# Fitting a minibinder to a DUF4369 protein

An exposed β-strand poses a twofold chemical problem: its backbone needs hydrogen-bond partners, while the greasy side chains around it need a close-fitting cover. Here the site is a patch of strands and loops on a DUF4369 domain-containing protein from Mucilaginibacter, and the binder has 63 residues. The structures are modeled, so every effect on binding is a prediction rather than a measurement.

Target sequence: MKHIKLLAAAFCISAAINTAHAQLINERDYKVITPKSYMNVEGTPYLTDEWQPGDVKLVNGVTSQEKLMLKYNLVDDMLLFKEKGSDNAMSFVVPVQEFTISPAGDDKVLVKHFRAGYKDIEGNTPTSFYQVLSDGKVQLLRKDTKKALETQEIGSASKTTTFIEKTKYYLVVNGKTTQVKNDKKSLLAVLADKQAQLEDYIKTNKVNFKDDAQLGKLVDYYNTL

Starting binder: MDVWWAAAFVPKEDEDRKSAKLRDAGIEVKTIPFKNENGPLVALLTPADEEILRRVREILARD

This is the structural model for those sequences.
């Protein structure tokens, strides 16, 4: 009997597979959220008030097959979707790991990339989304949030809803997340090991720290060093 | 706004059978194509209701 042992070895292929899920979310640790309704709205609870084409990846490896129309709710920190040409808004029960949005009808608008599963950020949940401005060994993140404020003036029969916005930035270095400001001093304090190279880059390129694309490119440059 | 949920994802070949199973239980169902590394899927879309979601999970788990 000449070959049976070799066949038995071939069935041991269930070696550990490097997963695509660097930031796995346990489905039992999240709660399905239904979007809030508002009356007499001034402004929007969303990142943009229009549905925008985009793609989605869920934590279980499910991805959109064709472009979906997306809205990101900044009050509830949740993603809505629909098919193009449909009126039915939907949400996911399985957590969204990443999504991208592209504003419709503008071929110069940059794709925005959002990711969940970042840890050690005060007040976040496993499903909190962050915009990825630079991805690499160091990541630069932006978080926009909105808080709904209802008011009713004396003598008015109706309530008005408005939204208070906040923006925060973060650097992720060796898995450690540090809140930063979008300014030179704050970024270089965290990225101090390459301070001379970064200062030269900032001077040469006249980096505007209020421009997210230029912030992203600065951190992209750091990641090449 | 009437919100629906992507309550489950099933292989494309199971779309008709599993949709019928939910509809026979009185659950309104729509489908949208999705995918994973193993091939085409569909999302089973239901009205956004926690009792409906619970029933969907029970029905599909028995399958």
């Amino acid at each position: 009997m000449k070959h049976i042992k070799l066949l038995a070895a071939a069935f041991c292929i269930s070696a550990a597979i490097n997963t695509a899920h660097a930031q796995l979310i346990n489905e039992r640790d999240y709660k399905v959220i239904t979007p809030k309704s508002y009356m007499n709205v001034e402004g929007t609870p969303y990142l943009t008030d229009e549905w925008q084409p985009g793609d989605v990846k869920l934590v279980n490896g499910v991805t959109s097959q064709e472009k979906l129309m997306l809205k990101y709710n900044l009050v509830d920190d949740m993603l809505l979707f629909k098919e193009k040409g449909s009126d039915n808004a939907m949400s996911f029960v399985v957590p969204v790991q990443e999504f991208t949005i592209s504003p419709a009808g503008d071929d110069k608008v940059l794709v925005k990339h959002f990711r969940a599963g970042y840890k050690d950020i005060e007040g976040n949940t496993p499903t909190s989304f962050y915009q990825v401005l630079s991805d690499g060994k160091v990541q630069l993140l932006r978080k926009d949030t909105k808080k709904a404020l209802e008011t009713q003036e004396i003598g008015s029969a109706s309530k008005t809803t408005t939204f208070i916005e906040k923006t925060k930035y973060y650097l992720v270095v060796n898995g450690k997340t540090t809140q930063v400001k979008n300014d030179k001093k704050s970024l270089l304090a965290v990225l101090a090991d390459k301070q001379a190279q970064l200062e030269d880059y900032i001077k040469t390129n006249k980096v505007n720290f209020k421009d997210d694309a230029q912030l992203g490119k600065l951190v992209d440059y750091y990641n090449t060093l | 706004m009437d919100v629906w949920w992507a309550a489950a994802f099933v292989p494309k070949e199971d779309e008709d059978r599993k949709s019928a199973k939910l509809r026979d239980a009185g659950i309104e169902v729509k489908t949208i194509p999705f995918k994973n590394e193993n091939g085409p899927l569909v999302a089973l879309l239901t009205p956004a209701d926690e009792e409906i979601l619970r029933r969907v999970r029970e029905i599909l788990a028995r399958d």

Initially, the binder's first strand pairs with target A89 and S91, and its second with target T63. Mutations always refer to the binder. Each design is compared with the parent sequence, the best so far.

## Design 1: W4M + R57Y

Q: What follows from W4M in the first strand and R57Y in the second helix?

A: The pair is predicted to weaken binding. W4 lies against target M90 and pairs with A89 and S91. In a shifted pose, M4 meets target V32, P35 and S91 without those hydrogen bonds, and binder A6 also loses its bond to S91. Y57 trades a faint contact with target V93 for R28. Disrupted strand pairing may be the cost, but neither mutation is isolated.

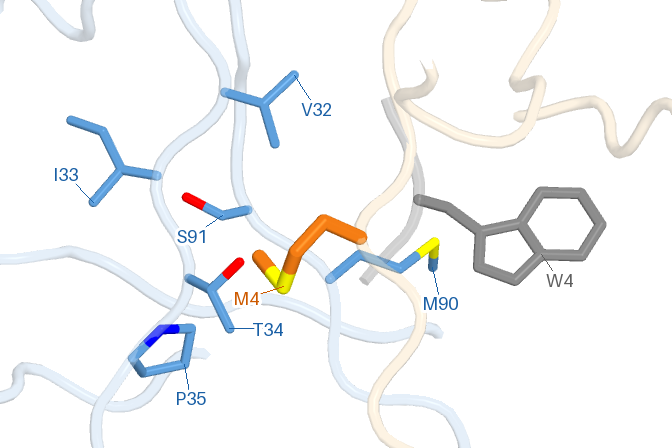
W4M near target V32, P35, M90 and S91, with the old binder overlaid on the new pose (old side chain gray, new orange, target blue). Here and below, any dashes link polar atoms that lie close in one sampled model; the text counts only contacts that most of the models share.

## Design 2: D2Q + A6V

Q: How does D2Q, in the opening loop, fare with A6V in the first strand?

A: Affinity is expected to fall sharply. Position 2 grazes target A89 either way. A6 nestles against target F81 and F92 and hydrogen-bonds to S91, whereas V6 only brushes V93 as the pose moves. Branched valine may be too bulky here, though D2Q could contribute.

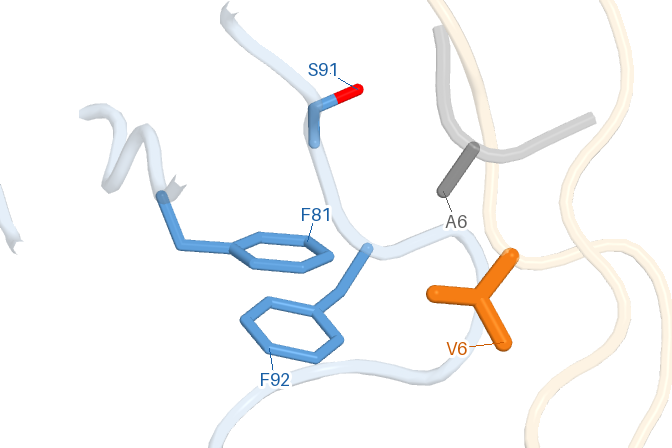
A6V beside target F81, S91 and F92.

## Design 3: K35R + N36D

Q: What do K35R and N36D do in the second strand?

A: Together they are predicted to be harmful. R35 keeps the backbone bond to target T63 but loses lysine's contact with Q65. Position 36 still only skims target G61 and V62. The lost contact or the new negative charge could be responsible.

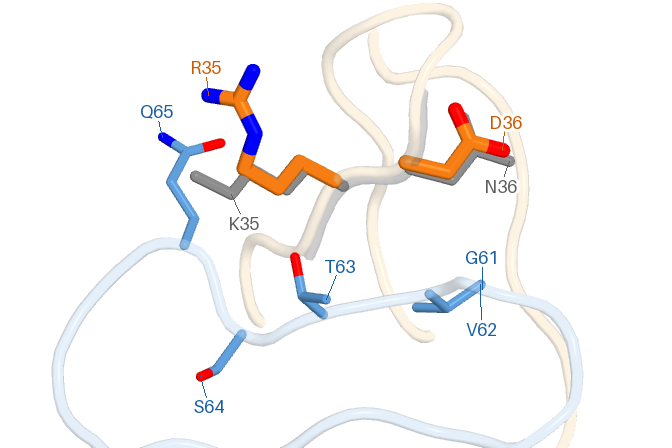
K35R + N36D along target G61 through Q65.

## Design 4: K35G

Q: What if K35G removes that side chain?

A: This is predicted to weaken binding greatly. The bond to target T63 survives, but position 35 and binder P33 both lose target Q65, and binder I32 loses target M90. Glycine's flexibility may loosen the strand in this sequence.

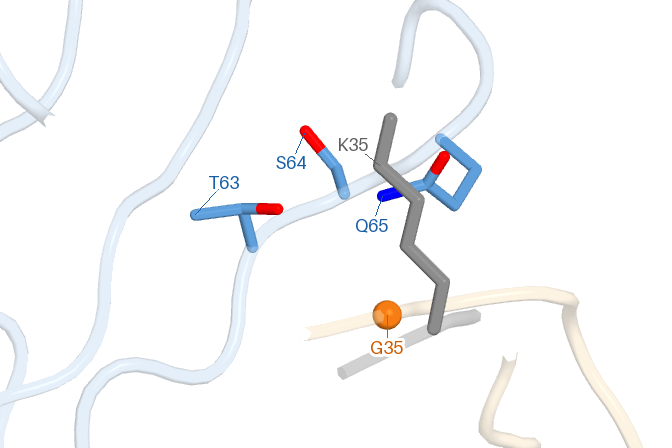
K35G beside target T63, S64 and Q65.

## Design 5: E50D

Q: Does shortening an acid in the second helix, E50D, matter?

A: It is expected to reduce affinity. E50 grazes target V32, D50 has no lasting contact, and the pose shifts. So faint a contact hardly explains the result.

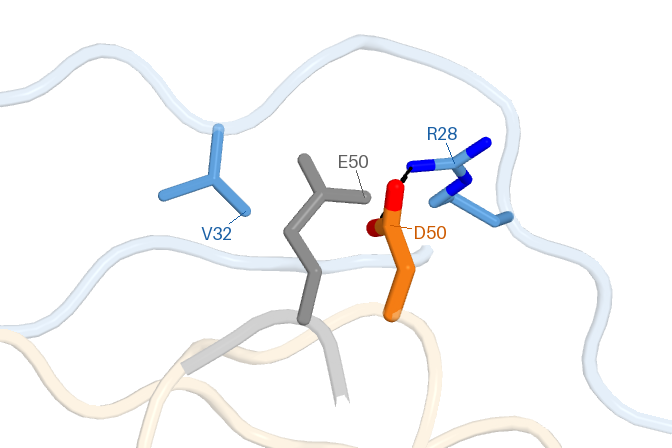
E50D with target R28 and V32.

## Design 6: V3L + K35G

Q: What happens when V3L, in the opening loop, accompanies K35G?

A: The combination is predicted to strengthen binding and becomes the parent sequence. Where valine only skims the surface, L3 rests against target P35, A89 and M90. G35 still bonds to target T63 and lacks Q65. Since K35G alone fares badly, the rescue points to leucine, probably through its longer hydrophobic reach.

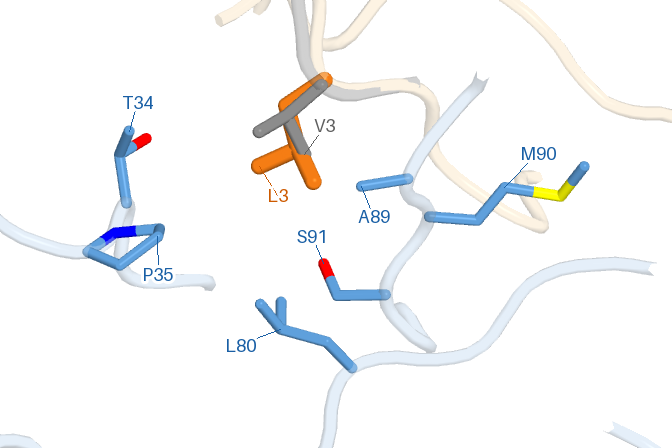
V3L among target T34, P35, L80, A89, M90 and S91.

## Design 7: E50D

Q: How does E50D behave in this parent sequence?

A: Here it is predicted to be harmless, with no gain, so it is not kept. The pose shifts, but neither acid holds a contact with the target. The mutation's effect apparently depends on its background.

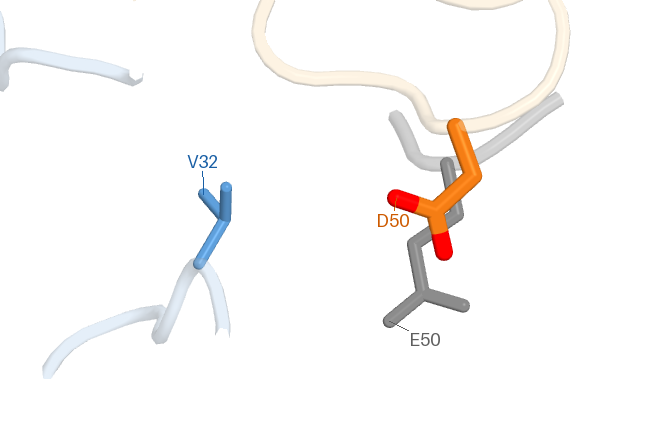
E50D with target V32.

## Design 8: F34L + R57L

Q: What comes of F34L in the second strand plus R57L in the helix?

A: Weaker binding is predicted. F34 spans target V62, T63, S64, L68 and F92, but leucine misses the last two. L57 moves from the fringe of target V93 to E27 and Y30, while binder A6 loses target F81 and binder L41 loses target V62. The missing ring is a plausible cause, though not an isolated one.

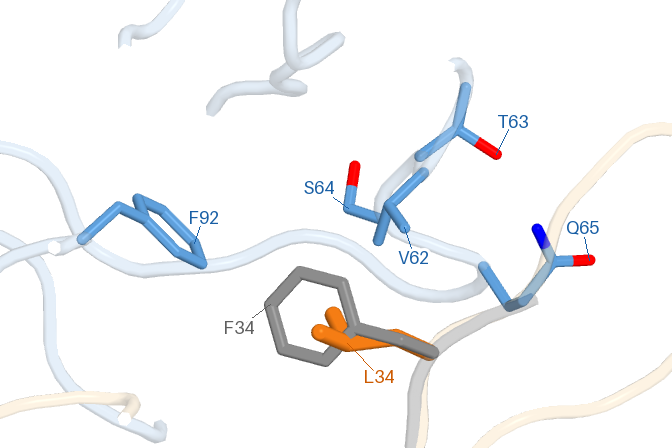
F34L near target V62 through Q65 and F92, with the old binder overlaid on the new pose.

## Design 9: W5Q

Q: What does W5Q do in the first strand?

A: It is expected to enhance affinity and joins the parent sequence. W5 touches target V32, S91 and V93 and hydrogen-bonds to S91; glutamine keeps only V93. Binder L3 exchanges target P35 for T34, binder R57 bonds to the target Y30 backbone, and binder A6 and F9 lose target F92. These contacts do not clearly explain the gain.

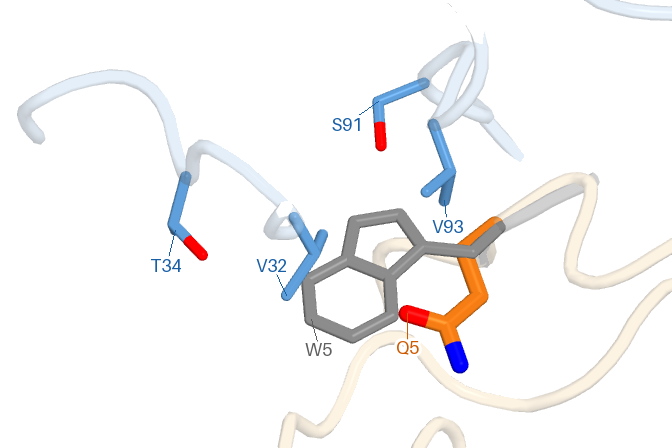
W5Q beside target V32, T34, S91 and V93.

## Design 10: D2E + L53K

Q: How do D2E in the loop and L53K in the second helix fare?

A: They are predicted to be very harmful. Position 2 goes from light contact to resting on target N88 and pairing with A89. K53 retains leucine's contact with target V93 and bonds to the Y30 backbone. However, binder A6 loses target F81 and binder F34 loses target L68. New hydrogen bonds may not repay lost hydrophobic contacts and a charge beside valine, though the mutations cannot be separated.

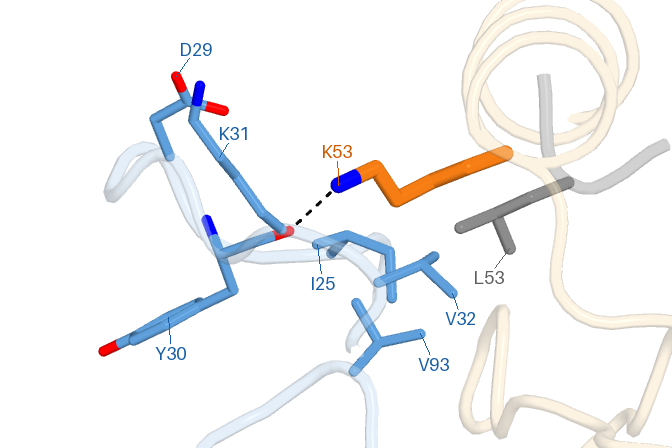
L53K near target I25, Y30, V32 and V93.

## Design 11: L45F

Q: What is the effect of L45F in the third strand?

A: A large loss of affinity is expected. Leucine touches target M90, and phenylalanine adds F81. But the pose shifts: binder A6 loses target F81 and its bond to S91, and binder F34 loses target L68. The ring seems to crowd out the existing fit.

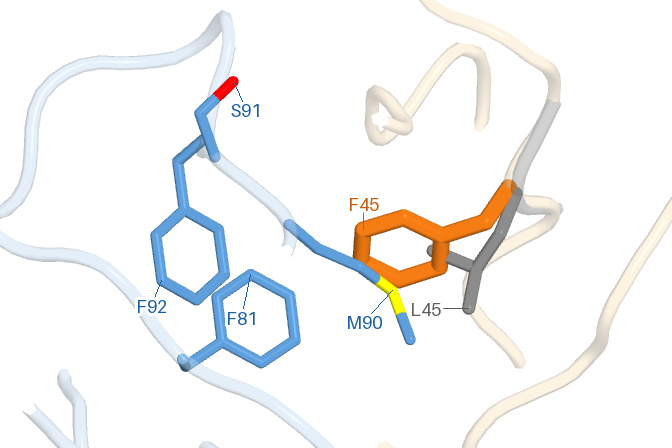
L45F against target F81, M90, S91 and F92, with the old binder overlaid on the new pose.

## Design 12: F34V + D49W

Q: What results from F34V with the loop mutation D49W?

A: The pair is predicted to weaken binding severely. Of phenylalanine's partners, V34 keeps only target V62. D49 grazes target V32, while W49 finds no stable partner. As with F34L, a smaller residue covers less of the patch, although the second mutation may share the blame.

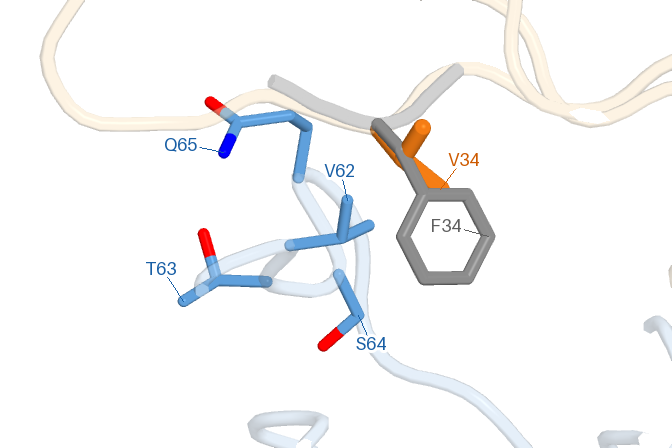
F34V near target V62 through Q65, with the old binder overlaid on the new pose.

## Design 13: L45A

Q: What about the smaller side chain of L45A?

A: This is predicted to be helpful and enters the parent sequence. Alanine still touches target M90, binder W4 gains a hydrogen bond to target S91, and binder F9 gains contact with target V94. Taken with L45F, this suggests that less bulk lets the binder settle better.

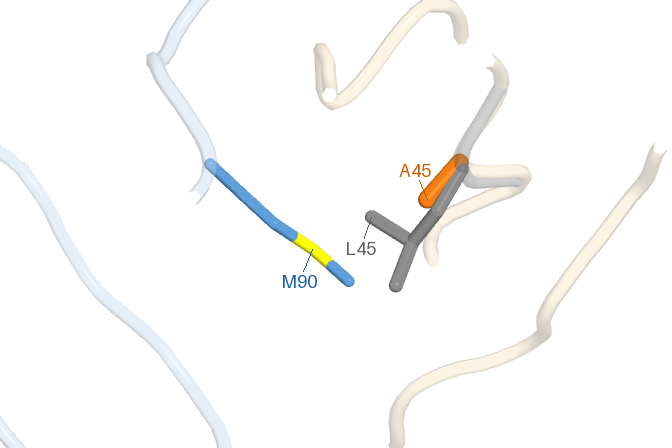
L45A beside target M90, with the old binder overlaid on the new pose.

## Design 14: R57T

Q: What does R57T do alone in the second helix?

A: Predicted affinity is essentially unchanged, and the parent sequence stays. Arginine's glancing contact with target V93 gives way to threonine against I25, apparently an even trade.

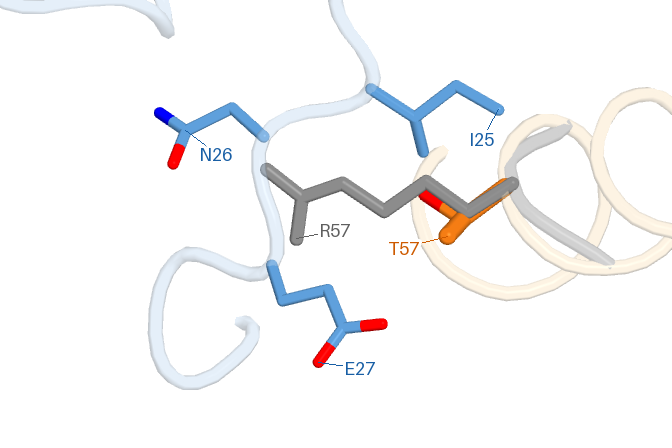
R57T near target I25, N26 and E27, with the old binder overlaid on the new pose.

## Design 15: R57S

Q: And R57S?

A: It too is predicted to be harmless and is not kept. Serine loses the faint touch on target V93 and gains no lasting partner, suggesting that position 57 contributes little.

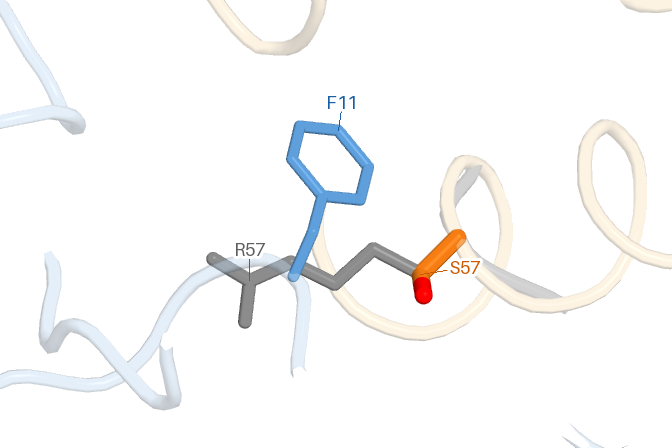
R57S with target F11, with the old binder overlaid on the new pose.

## The resulting binder

Design 13, carrying V3L + W5Q + K35G + L45A, is the best overall. It is predicted to bind far better than the start, with a confidently modeled interface.

Final binder: MDLWQAAAFVPKEDEDRKSAKLRDAGIEVKTIPFGNENGPLVALATPADEEILRRVREILARD

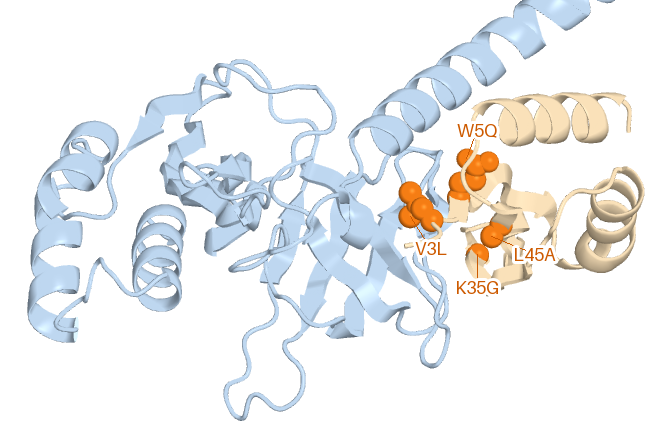
The final complex, with the target pale blue, the binder pale orange and side chains that differ from the start as orange spheres.

## What this target wants

The predictions favor backbone pairing from binder W4 and A6 to the target's A89–S91 stretch, and from binder position 35 to target T63. Around these bonds they favor hydrophobic cover: binder L3, W4 and I32 around target M90, binder F9 over target L58, V62 and V94, and binder L53 against target V93. An aromatic ring at binder position 34 reaches target L68 and F92, which the smaller replacements miss.

Elsewhere the models prefer less bulk: alanine at binder positions 6 and 45, and glutamine over tryptophan at 5. Position 57 tolerates small polar residues. Avoid a large ring at 45 and glycine at 35 without L3. Valine at 6, lysine at 53 and smaller residues at 34 also look unfavorable, though each appears only alongside another mutation.